Designing a minibinder against an Elizabethkingia DUF3347 protein

The target is the DUF3347 domain-containing protein from Elizabethkingia miricola.

Target sequence: MRNIIITALIGLSLSACADKKIKSEDKERQNIINKNNSEDVTGAEEPETPFSVKEIISSYLSIKNALTKDDGEATAEAAKKLFETLETTNADTLDKEKKSIFIDIYESIRENAEHISTNAGNVEHQREHFALLSRDINDLTDNFGTAGLKLYLDFCPMYNKQKGAVWVSEKKEIINPYYGPKMSDCGSVKKEL

Starting binder sequence: MLEKFEKEAKKLLKELKEAKENGDGYEFRFTYQDLRVLFRKMIQAGFTEEAEKYAKIMKEIKK

The predicted pose of the binder on its target:
């Protein structure tokens, strides 16, 4: 009765190999980009892109608009776009104080966008994170402005056990993202941003 | 101004602890967000050491 079944040691930690493979691919991609760019970079028309919150706000509004339609798949897709927008937003041109403020808000936006993007099948969970995200977007506009967009801070008193929740909208008309078509007119404009 | 900040920090830390104890994940994240905003305002007002004190307490509650 000897059970020399050593099949349980196939705990192959191939993760380390995948890690090195990913790192190697990042280097190769950078080399390809540099090679192509050095041949094309002869003009003086490559100014550094100015910092702007416009694309972050626009991507947020796509999430909001998908939620007004109770559409968890479109919501998740819009949140993936916000996540990608954050990864390409360069804050290095901000002074030290403004950069610190942006990074604090950015980390919160990124976390909530990730949760929304990975929960297409659970609109209610998406809405929980959207409530937090909406406060982050308001905080962002408070510190960095609206990038020329006309925006409204709206409030629905009924959401979250009547504690209420805010959202940011490009429309003065109340179209509620927390209840969607079931109660689309719940809320009011709290202030113009 | 520091007294008002510290009163609010203590209030929010109590709420954070209660949300954790009750298993209220949404309320925990909501209150955690309020605390981060408060600490940033405290630092901007020149109360960095006090904000760091409360931030340590917040992180202990999260554990």
């Amino acid at each position: 009765m000897r059970n020399i079944i050593i099949t349980a040691l196939i705990g192959l930690s191939l993760s380390a190999c995948a890690d090195k493979k990913i790192k190697s691919e990042d280097k190769e991609r950078q080399n390809i980009i540099n090679k192509n760019n050095s041949e094309d970079v002869t003009g003086a028309e490559e100014p550094e892109t100015p910092f702007s919150v416009k694309e972050i706000i626009s991507s947020y509004l796509s999430i909001k608009n998908a939620l007004t339609k109770d559409d968890g798949e479109a919501t998740a897709e819009a949140a993936k776009k916000l996540f990608e927008t954050l990864e390409t937003t360069n804050a290095d041109t901000l002074d030290k104080e403004k950069k610190s403020i942006f990074i604090d808000i950015y980390e919160s936006i990124r976390e909530n966008a990730e949760h929304i993007s990975t929960n297409a099948g659970n609109v209610e969970h998406q809405r929980e994170h959207f409530a937090l995200l909406s406060r982050d977007i308001n905080d962002l506009t408070d510190n960095f402005g609206t990038a020329g967009l006309k925006l409204y801070l709206d409030f629905c008193p009924m959401y979250n056990k009547q504690k209420g929740a805010v959202w940011v909208s490009e429309k003065k008309e109340i179209i509620n993202p927390y209840y969607g078509p079931k109660m689309s007119d719940c809320g009011s404009v709290k202030k113009e941003l | 101004m520091l007294e008002k900040f510290e009163k609010e920090a203590k209030k929010l830390l109590k709420e954070l602890k209660e949300a954790k104890e009750n298993g209220d994940g949404y309320e925990f994240r909501f209150t955690y967000q309020d605390l981060r905003v408060l600490f940033r305002k405290m630092i901007q007002a020149g109360f960095t050491e006090e904000a760091e004190k409360y931030a340590k307490i917040m992180k202990e509650i999260k554990k």

Every structure and every effect on binding described here is a computed prediction, not a measurement.

1. Q: Compare the binder carrying Phe30 to Tyr and Arg40 to Ala with the starting design, our first reference: which is predicted to bind more tightly? A: Neither; they look equivalent, and the reference stays. Both positions lie on the binder's second helix. Tyr30 keeps phenylalanine's contacts with target Leu132 and Arg135, adds a hydrogen bond to that arginine and reaches target Lys163. Ala40 gives up packing against target Ile101 and salt bridges to target Asp104 and Asp139. The binder shifts, and gains may offset losses.

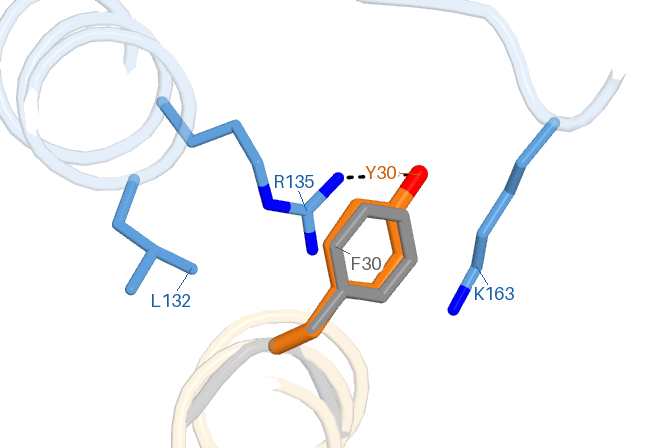
Phe30 to Tyr near target Leu132, Arg135 and Lys163, with the old binder overlaid on the new pose, the old side chain gray, the new one orange and target residues blue. Throughout, dashed lines are the polar contacts of just the one model drawn; the text counts only contacts that most of the models share.

2. Q: Are Tyr26 to Asn, Gln33 to Ile and Arg36 to Met together deleterious to predicted binding? A: Yes, severely. In the reference, these second-helix residues all engage the target: Tyr26 lies against target Glu128 and Asn160, Gln33 hydrogen-bonds to target Arg135 and Asp136, and Arg36 pairs with target Asp104. Isoleucine and methionine cannot reproduce those polar links, which may be why the mutant cannot be placed reliably.

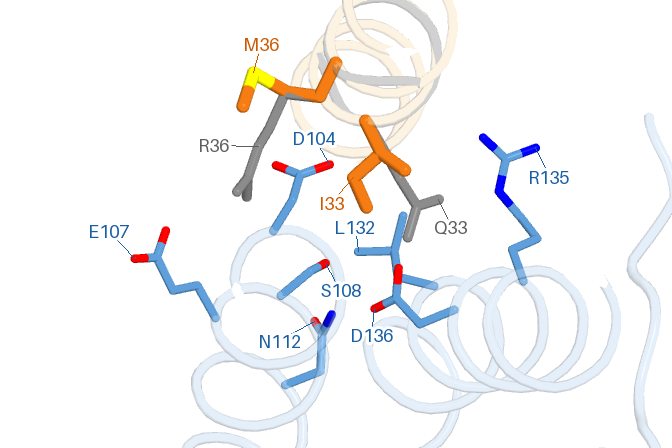
Arg36 to Met and Gln33 to Ile, overlaid on the reference pose near target Asp104, Arg135 and Asp136.

3. Q: What do Tyr26 to His, Arg29 to Trp, Asp34 to Tyr and Arg40 to Asn do to predicted affinity? A: They reduce it greatly. The reference's Arg29 rests on target His129 and Leu132, while its Asp34 forms a salt bridge with target Arg135. Added bulk at 29 and lost charges at 34 and 40 could all matter, but the mutant's position is too uncertain to tell.

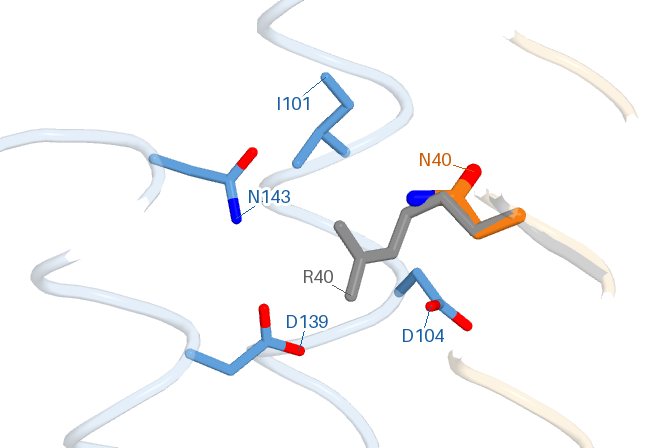
Arg40 to Asn, overlaid on the reference pose near target Ile101, Asp104 and Asp139.

4. Q: What binding outcome should we expect from Asp34 to Glu, Val37 to Ile and Arg40 to Met? A: Likely much impaired relative to the reference. Glu34 keeps the charge but lengthens the side chain facing target Arg135. Ile37 enlarges a residue that only grazes target Asp139, and Met40 cannot form arginine's salt bridges. No dependable arrangement emerges, so the cause remains open.

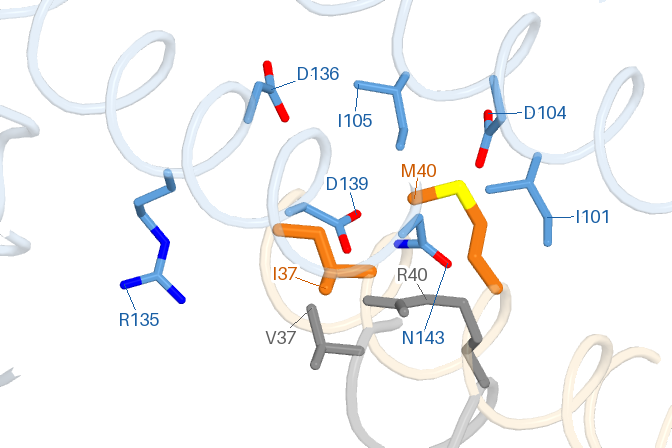
Arg40 to Met and Val37 to Ile, with target Ile101, Asp104, Arg135 and Asp139.

5. Q: Which is modelled to bind more tightly, the reference or the mutant with Asp24 to Tyr, Arg29 to Tyr, Gln33 to Arg and Arg36 to Tyr? A: The reference, by far. Its Asp24, in a loop, merely brushes target Lys161. The mutant's placement is uncertain, but Arg33 would bring positive charge toward target Arg135, and Tyr36 would forfeit the salt bridge to target Asp104. Either could be costly.

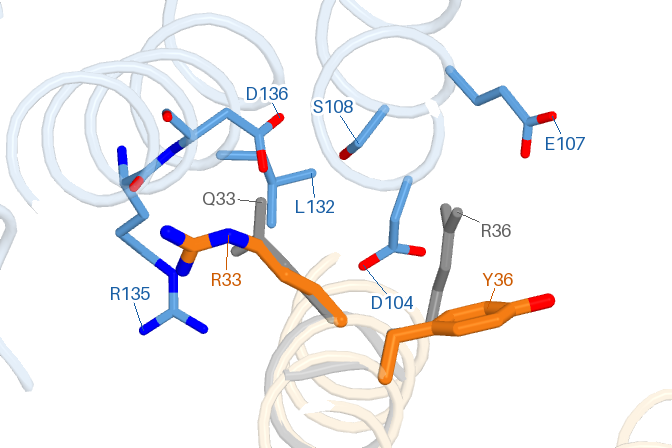
Arg36 to Tyr and Gln33 to Arg, overlaid on the reference pose near target Asp104, Arg135 and Asp136.

6. Q: Is the combination of Phe30 to Val, Asp34 to Glu and Val37 to Leu deleterious to computed binding? A: Yes, it is deleterious. The ring of binder Phe30 covers target Leu132 and Arg135, a surface that the smaller valine may fail to fill. That is only an inference, since the replacements arrive together and give no trustworthy bound structure.

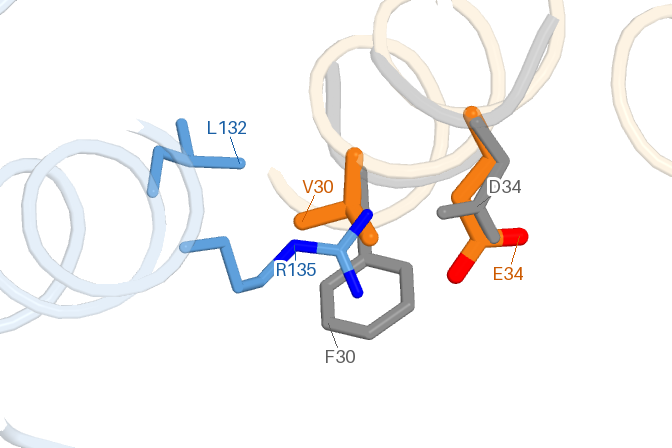
Phe30 to Val and Asp34 to Glu, overlaid on the reference pose near target Leu132 and Arg135.

7. Q: Please excuse the basic question, but what do Tyr26 to Trp, Phe30 to Leu and Arg36 to Tyr do to predicted affinity? A: They reduce it sharply. The ring facing target Glu128 grows, the ring over target Leu132 disappears, and position 36 loses its charge opposite target Asp104. Both shape and charge matching may suffer, though the new contacts cannot be established.

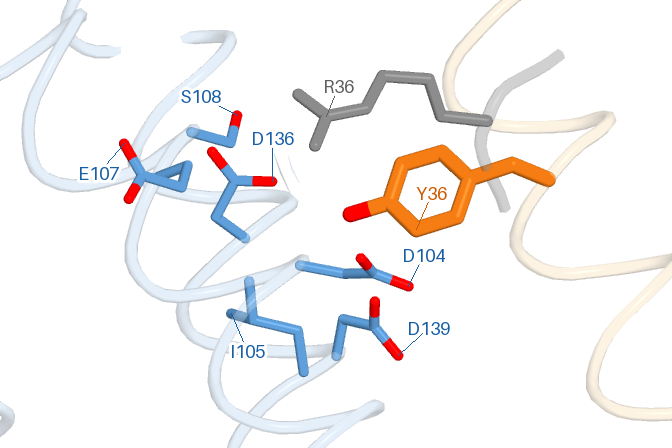
Arg36 to Tyr, with target Asp104, Ile105, Asp136 and Asp139.

8. Q: What is the expected binding outcome of Arg29 to Lys, Asp34 to Asn and Val37 to Ala? A: Likely impaired. Lysine keeps the charge but lacks arginine's broad, flat end beside target His129 and Leu132. Asparagine cannot form a salt bridge with target Arg135, and alanine offers less surface near target Asp139. Without a reliable pose, we cannot say which loss matters.

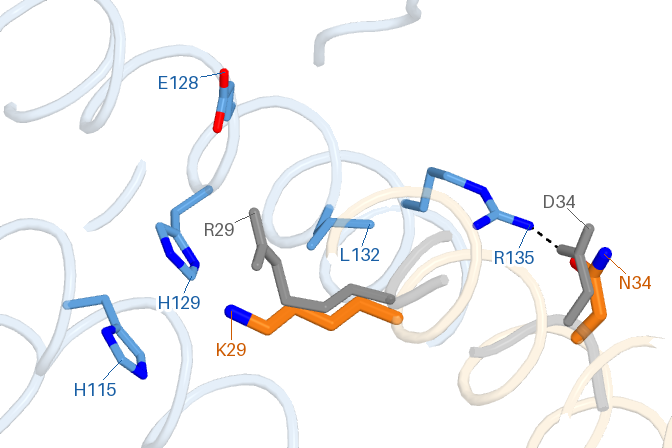
Arg29 to Lys and Asp34 to Asn, with target His129, Leu132 and Arg135.

9. Q: Set Tyr26 to Thr, Gln33 to Asn and Asp34 to Gln against the reference: which design is predicted to bind more tightly? A: The reference does, by a wide margin. Its Gln33 hydrogen-bonds to the target at Arg135, Asp136 and the backbone of Leu132, a network that the shorter asparagine may not span. The ring at 26 and the charge at 34 also go, and the mutant finds no convincing position.

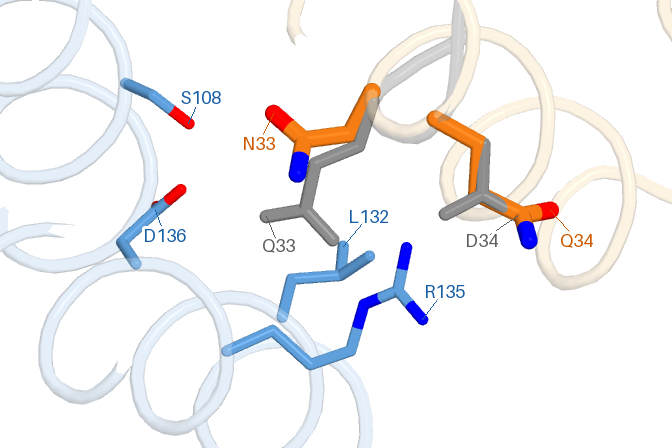
Gln33 to Asn and Asp34 to Gln, overlaid on the reference pose near target Leu132, Arg135 and Asp136.

10. Q: Are Asp24 to Phe, Tyr26 to Trp, Glu27 to Asp and Arg40 to Glu deleterious to modelled binding? A: Yes, strongly. Shortening binder Glu27 may strain its salt bridge with target Lys163, and Glu40 would put an acid where arginine pairs with target Asp104 and Asp139. Repulsion is plausible, although the mutant's geometry is unresolved.

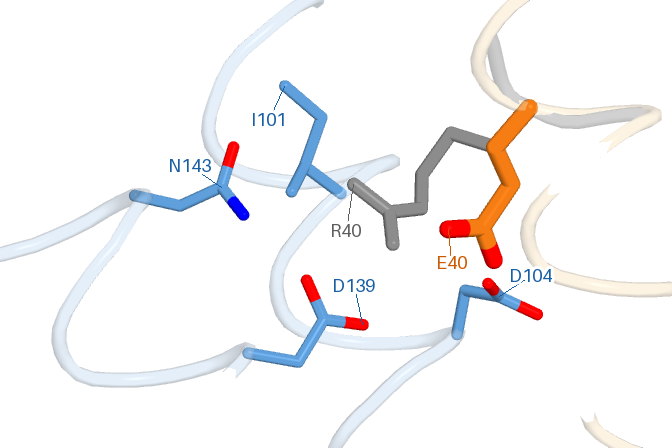
Arg40 to Glu, overlaid on the reference pose near target Ile101, Asp104 and Asp139.

11. Q: What do Tyr32 to Arg and Asp34 to Asn do to predicted affinity? A: They raise it greatly, and this mutant becomes the reference. Tyr32, on the second helix, has no lasting target contact, whereas Arg32 forms a salt bridge with target Glu111. Asn34 holds target Arg135 by a hydrogen bond in place of a salt bridge. The binder shifts, so that its Arg29 also pairs with target Glu111 and its Tyr26 no longer rests on target Asn160. Engaging target Glu111 is an attractive explanation, especially as Asn34 also appears in mutant 8, but neither replacement is tested alone.

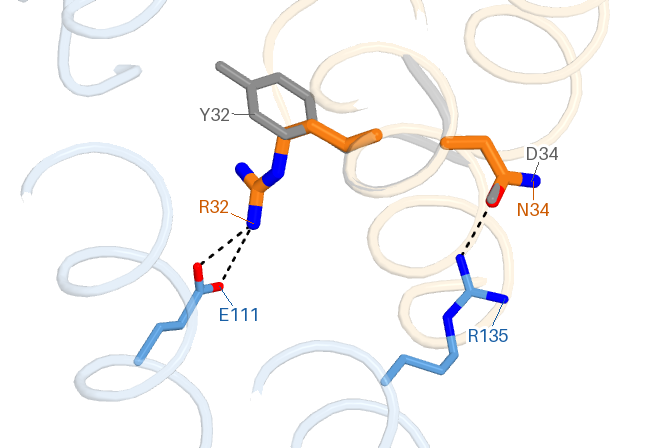
Asp34 to Asn and Tyr32 to Arg near target Glu111 and Arg135, with the old binder overlaid on the new pose.

12. Q: What binding outcome should we expect from Phe30 to Tyr, Arg40 to Ile and Met58 to Lys? A: Likely improved, and all three are carried forward. Tyr30 again adds a hydrogen bond to target Arg135. Ile40 keeps nonpolar contact with target Ile101 but surrenders the salt bridges to target Asp104 and Asp139. On the third helix, Lys58 pairs with target Asp104, where methionine had no steady partner. In the shifted pose, binder Arg36 gains packing against target Ile105 and a salt bridge to target Asp136. Other positive residues thus seem able to take over the electrostatic role of Arg40.

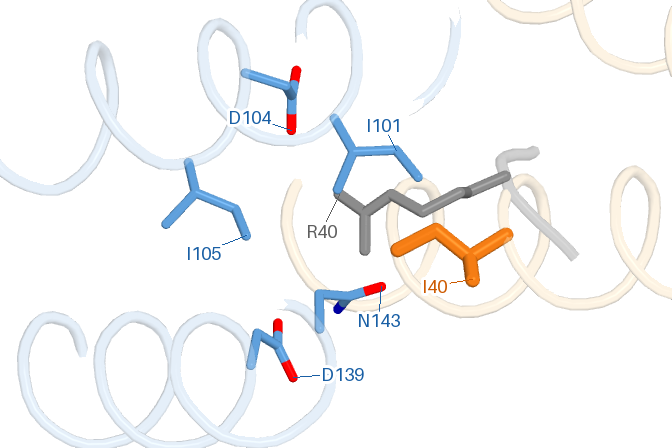
Arg40 to Ile, with target Ile101, Asp104, Ile105 and Asp139.

13. Q: Compare the mutant carrying Arg29 to Gln, Arg32 to Glu and Arg36 to Ser with the new reference: which is computed to bind more tightly? A: The reference, by far. Gln29 hydrogen-bonds to target Asn112 but loses the salt bridge to target Glu111, and Glu32 disengages from that same acid. Ser36 offers only a hydrogen bond to target Asp104, where arginine bridges target Asp104, Asp136 and Asp139. Stripping positive charge from the helix facing these acids probably explains the loss.

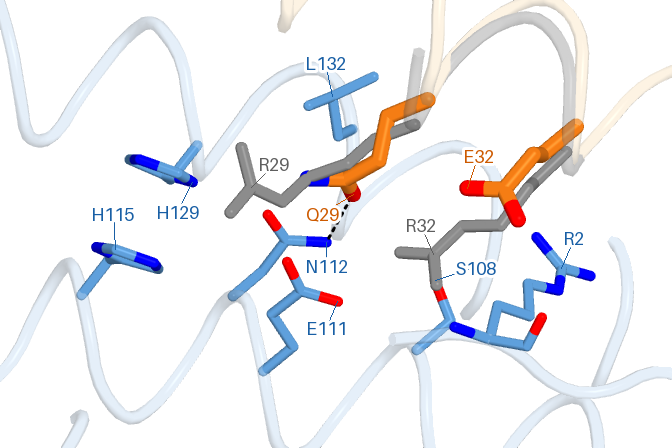
Arg29 to Gln and Arg32 to Glu, with target Glu111, Asn112, His115 and Leu132.

14. Q: Are Tyr26 to Leu, Asn34 to Thr and Ile40 to Thr deleterious to predicted binding? A: Yes, severely. Leu26 lies against target Glu128 and His129, losing tyrosine's contacts with target Leu132 and Asn160. Thr34 still hydrogen-bonds to target Arg135, but the smaller, more polar Thr40 only skims target Ile101 and Asn143. The pose moves, and binder Arg36 loses its salt bridge to target Asp104. Any of these losses may contribute.

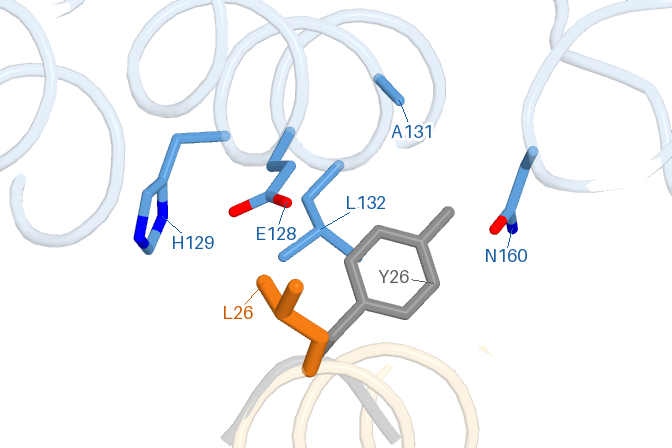
Tyr26 to Leu, with target Glu128, His129, Leu132 and Asn160.

15. Q: What do Tyr26 to Leu, Asn34 to Thr and Ile40 to Thr do to predicted affinity when Gln44 to Lys joins them? A: They again reduce it greatly relative to the reference. Gln44, further along the second helix, has no stable target contact, and Lys44 only brushes target Asp142 and Asn143. Thr40 is off target Ile101, and binder Arg36 again lacks its bridge to target Asp104. The added lysine brings no evident rescue.

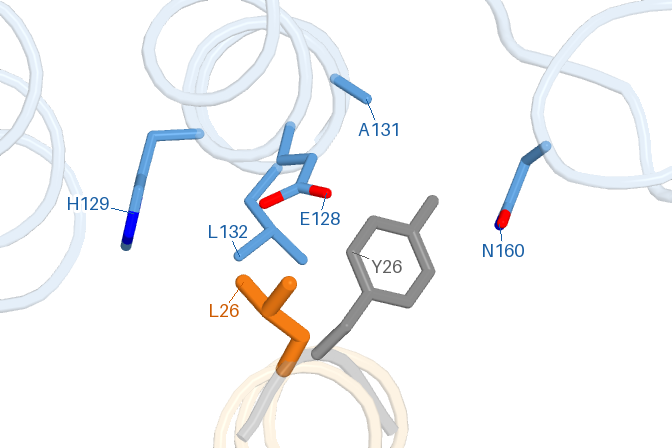
Tyr26 to Leu, beside target Glu128, His129, Ala131, Leu132 and Asn160.

16. Q: What is the expected binding outcome of Tyr26 to Leu, Arg29 to Met, Ile43 to Met and Ala55 to Asp? A: Likely improved, and this mutant becomes the reference. Leu26 retains only the packing against target Glu128. Met29 lies along target Glu111, His129 and Leu132 without arginine's polar links. Position 43, on the second helix, exchanges target Glu97 for target Ile101, a more natural partner for a nonpolar side chain. Yet Asp55, on the third helix, puts negative charge near target Asp104, and the shifted binder loses the bridge from its Glu27 to target Lys163. Better nonpolar packing may outweigh these costs, though the contacts do not fully explain the gain. Leu26 is tolerated here, which turns suspicion in mutants 14 and 15 toward the threonines.

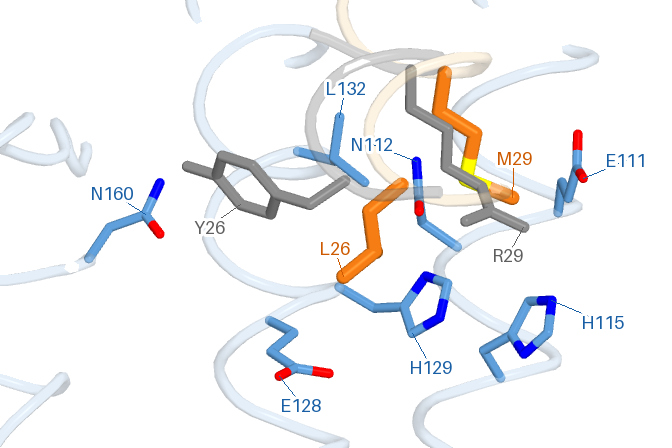
Arg29 to Met and Tyr26 to Leu, with target Glu111, Glu128, His129 and Leu132.

17. Q: Which is predicted to bind more tightly, the reference or the mutant with Gly25 to Glu and Glu60 to Ser? A: Neither; they look equivalent, so the reference stays. Unlike glycine, Glu25 on the second helix hydrogen-bonds to target His115, but it also approaches the like charge of target Glu111, and the effects may cancel. Position 60, on the third helix, has no lasting target contact either way.

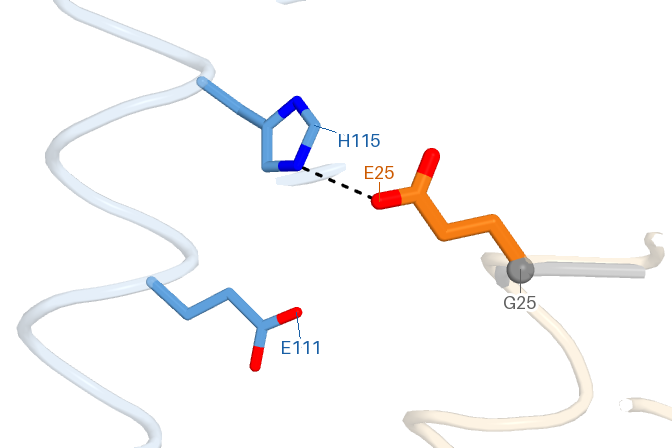
Gly25 to Glu, with target Glu111 and His115.

18. Q: Are Lys4 to Glu, Lys10 to Glu and Asn22 to Ala deleterious to computed binding? A: No, they are about neutral, and they are not carried forward. All lie on the binder's first helix and make no steady target contact before or after. The pose shifts, but these charge reversals apparently matter little outside the interface.

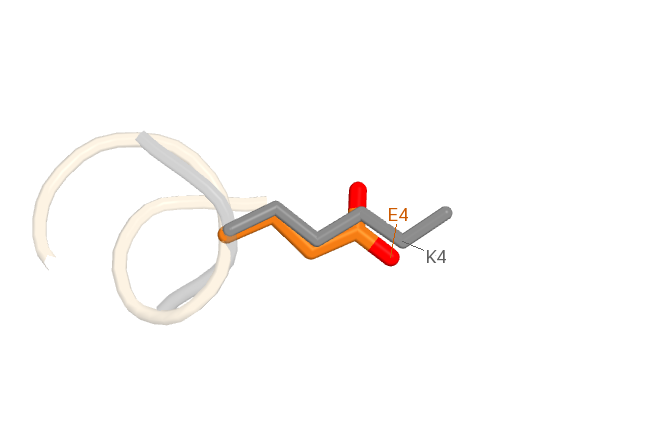
Lys4 to Glu, with no target residue near enough to be drawn.

The best design overall is mutant 16, which includes the replacements from mutants 11 and 12 and is predicted to bind far better than the start, with a confidently modelled interface.

Final binder sequence: MLEKFEKEAKKLLKELKEAKENGDGLEFMYTRQNLRVLFIKMMQAGFTEEAEKYDKIKKEIKK

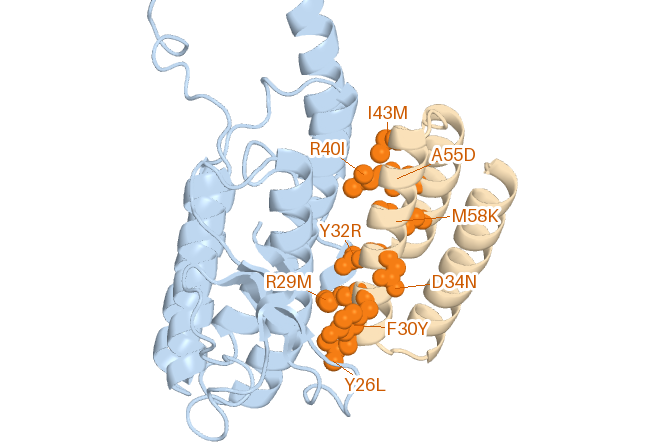
The whole final complex, with the target pale blue, the binder pale orange and side chains that differ from the start as orange spheres.

What, then, does this target want from a binder? The predictions favor a second helix that meets the target's acids with positive charge: Arg32 for target Glu111, and Arg36 for target Asp104, Asp136 and Asp139, supported by Lys58 from the third helix. Around target Leu132 and Arg135, they favor an aromatic ring at binder position 30 and hydrogen-bonding amides, Gln33 and Asn34. Nonpolar side chains suit the flanks, with Leu26 against target Glu128, Met29 against target His129 and Leu132, and Ile40 and Met43 against target Ile101.

The predictions disfavor combinations that replace binder Gln33 or Arg36, remove the ring at 30, put an acid at 32 or 40, or install threonines at both 34 and 40. Because every mutant carries several replacements, these preferences are firmer for the combinations than for any single residue.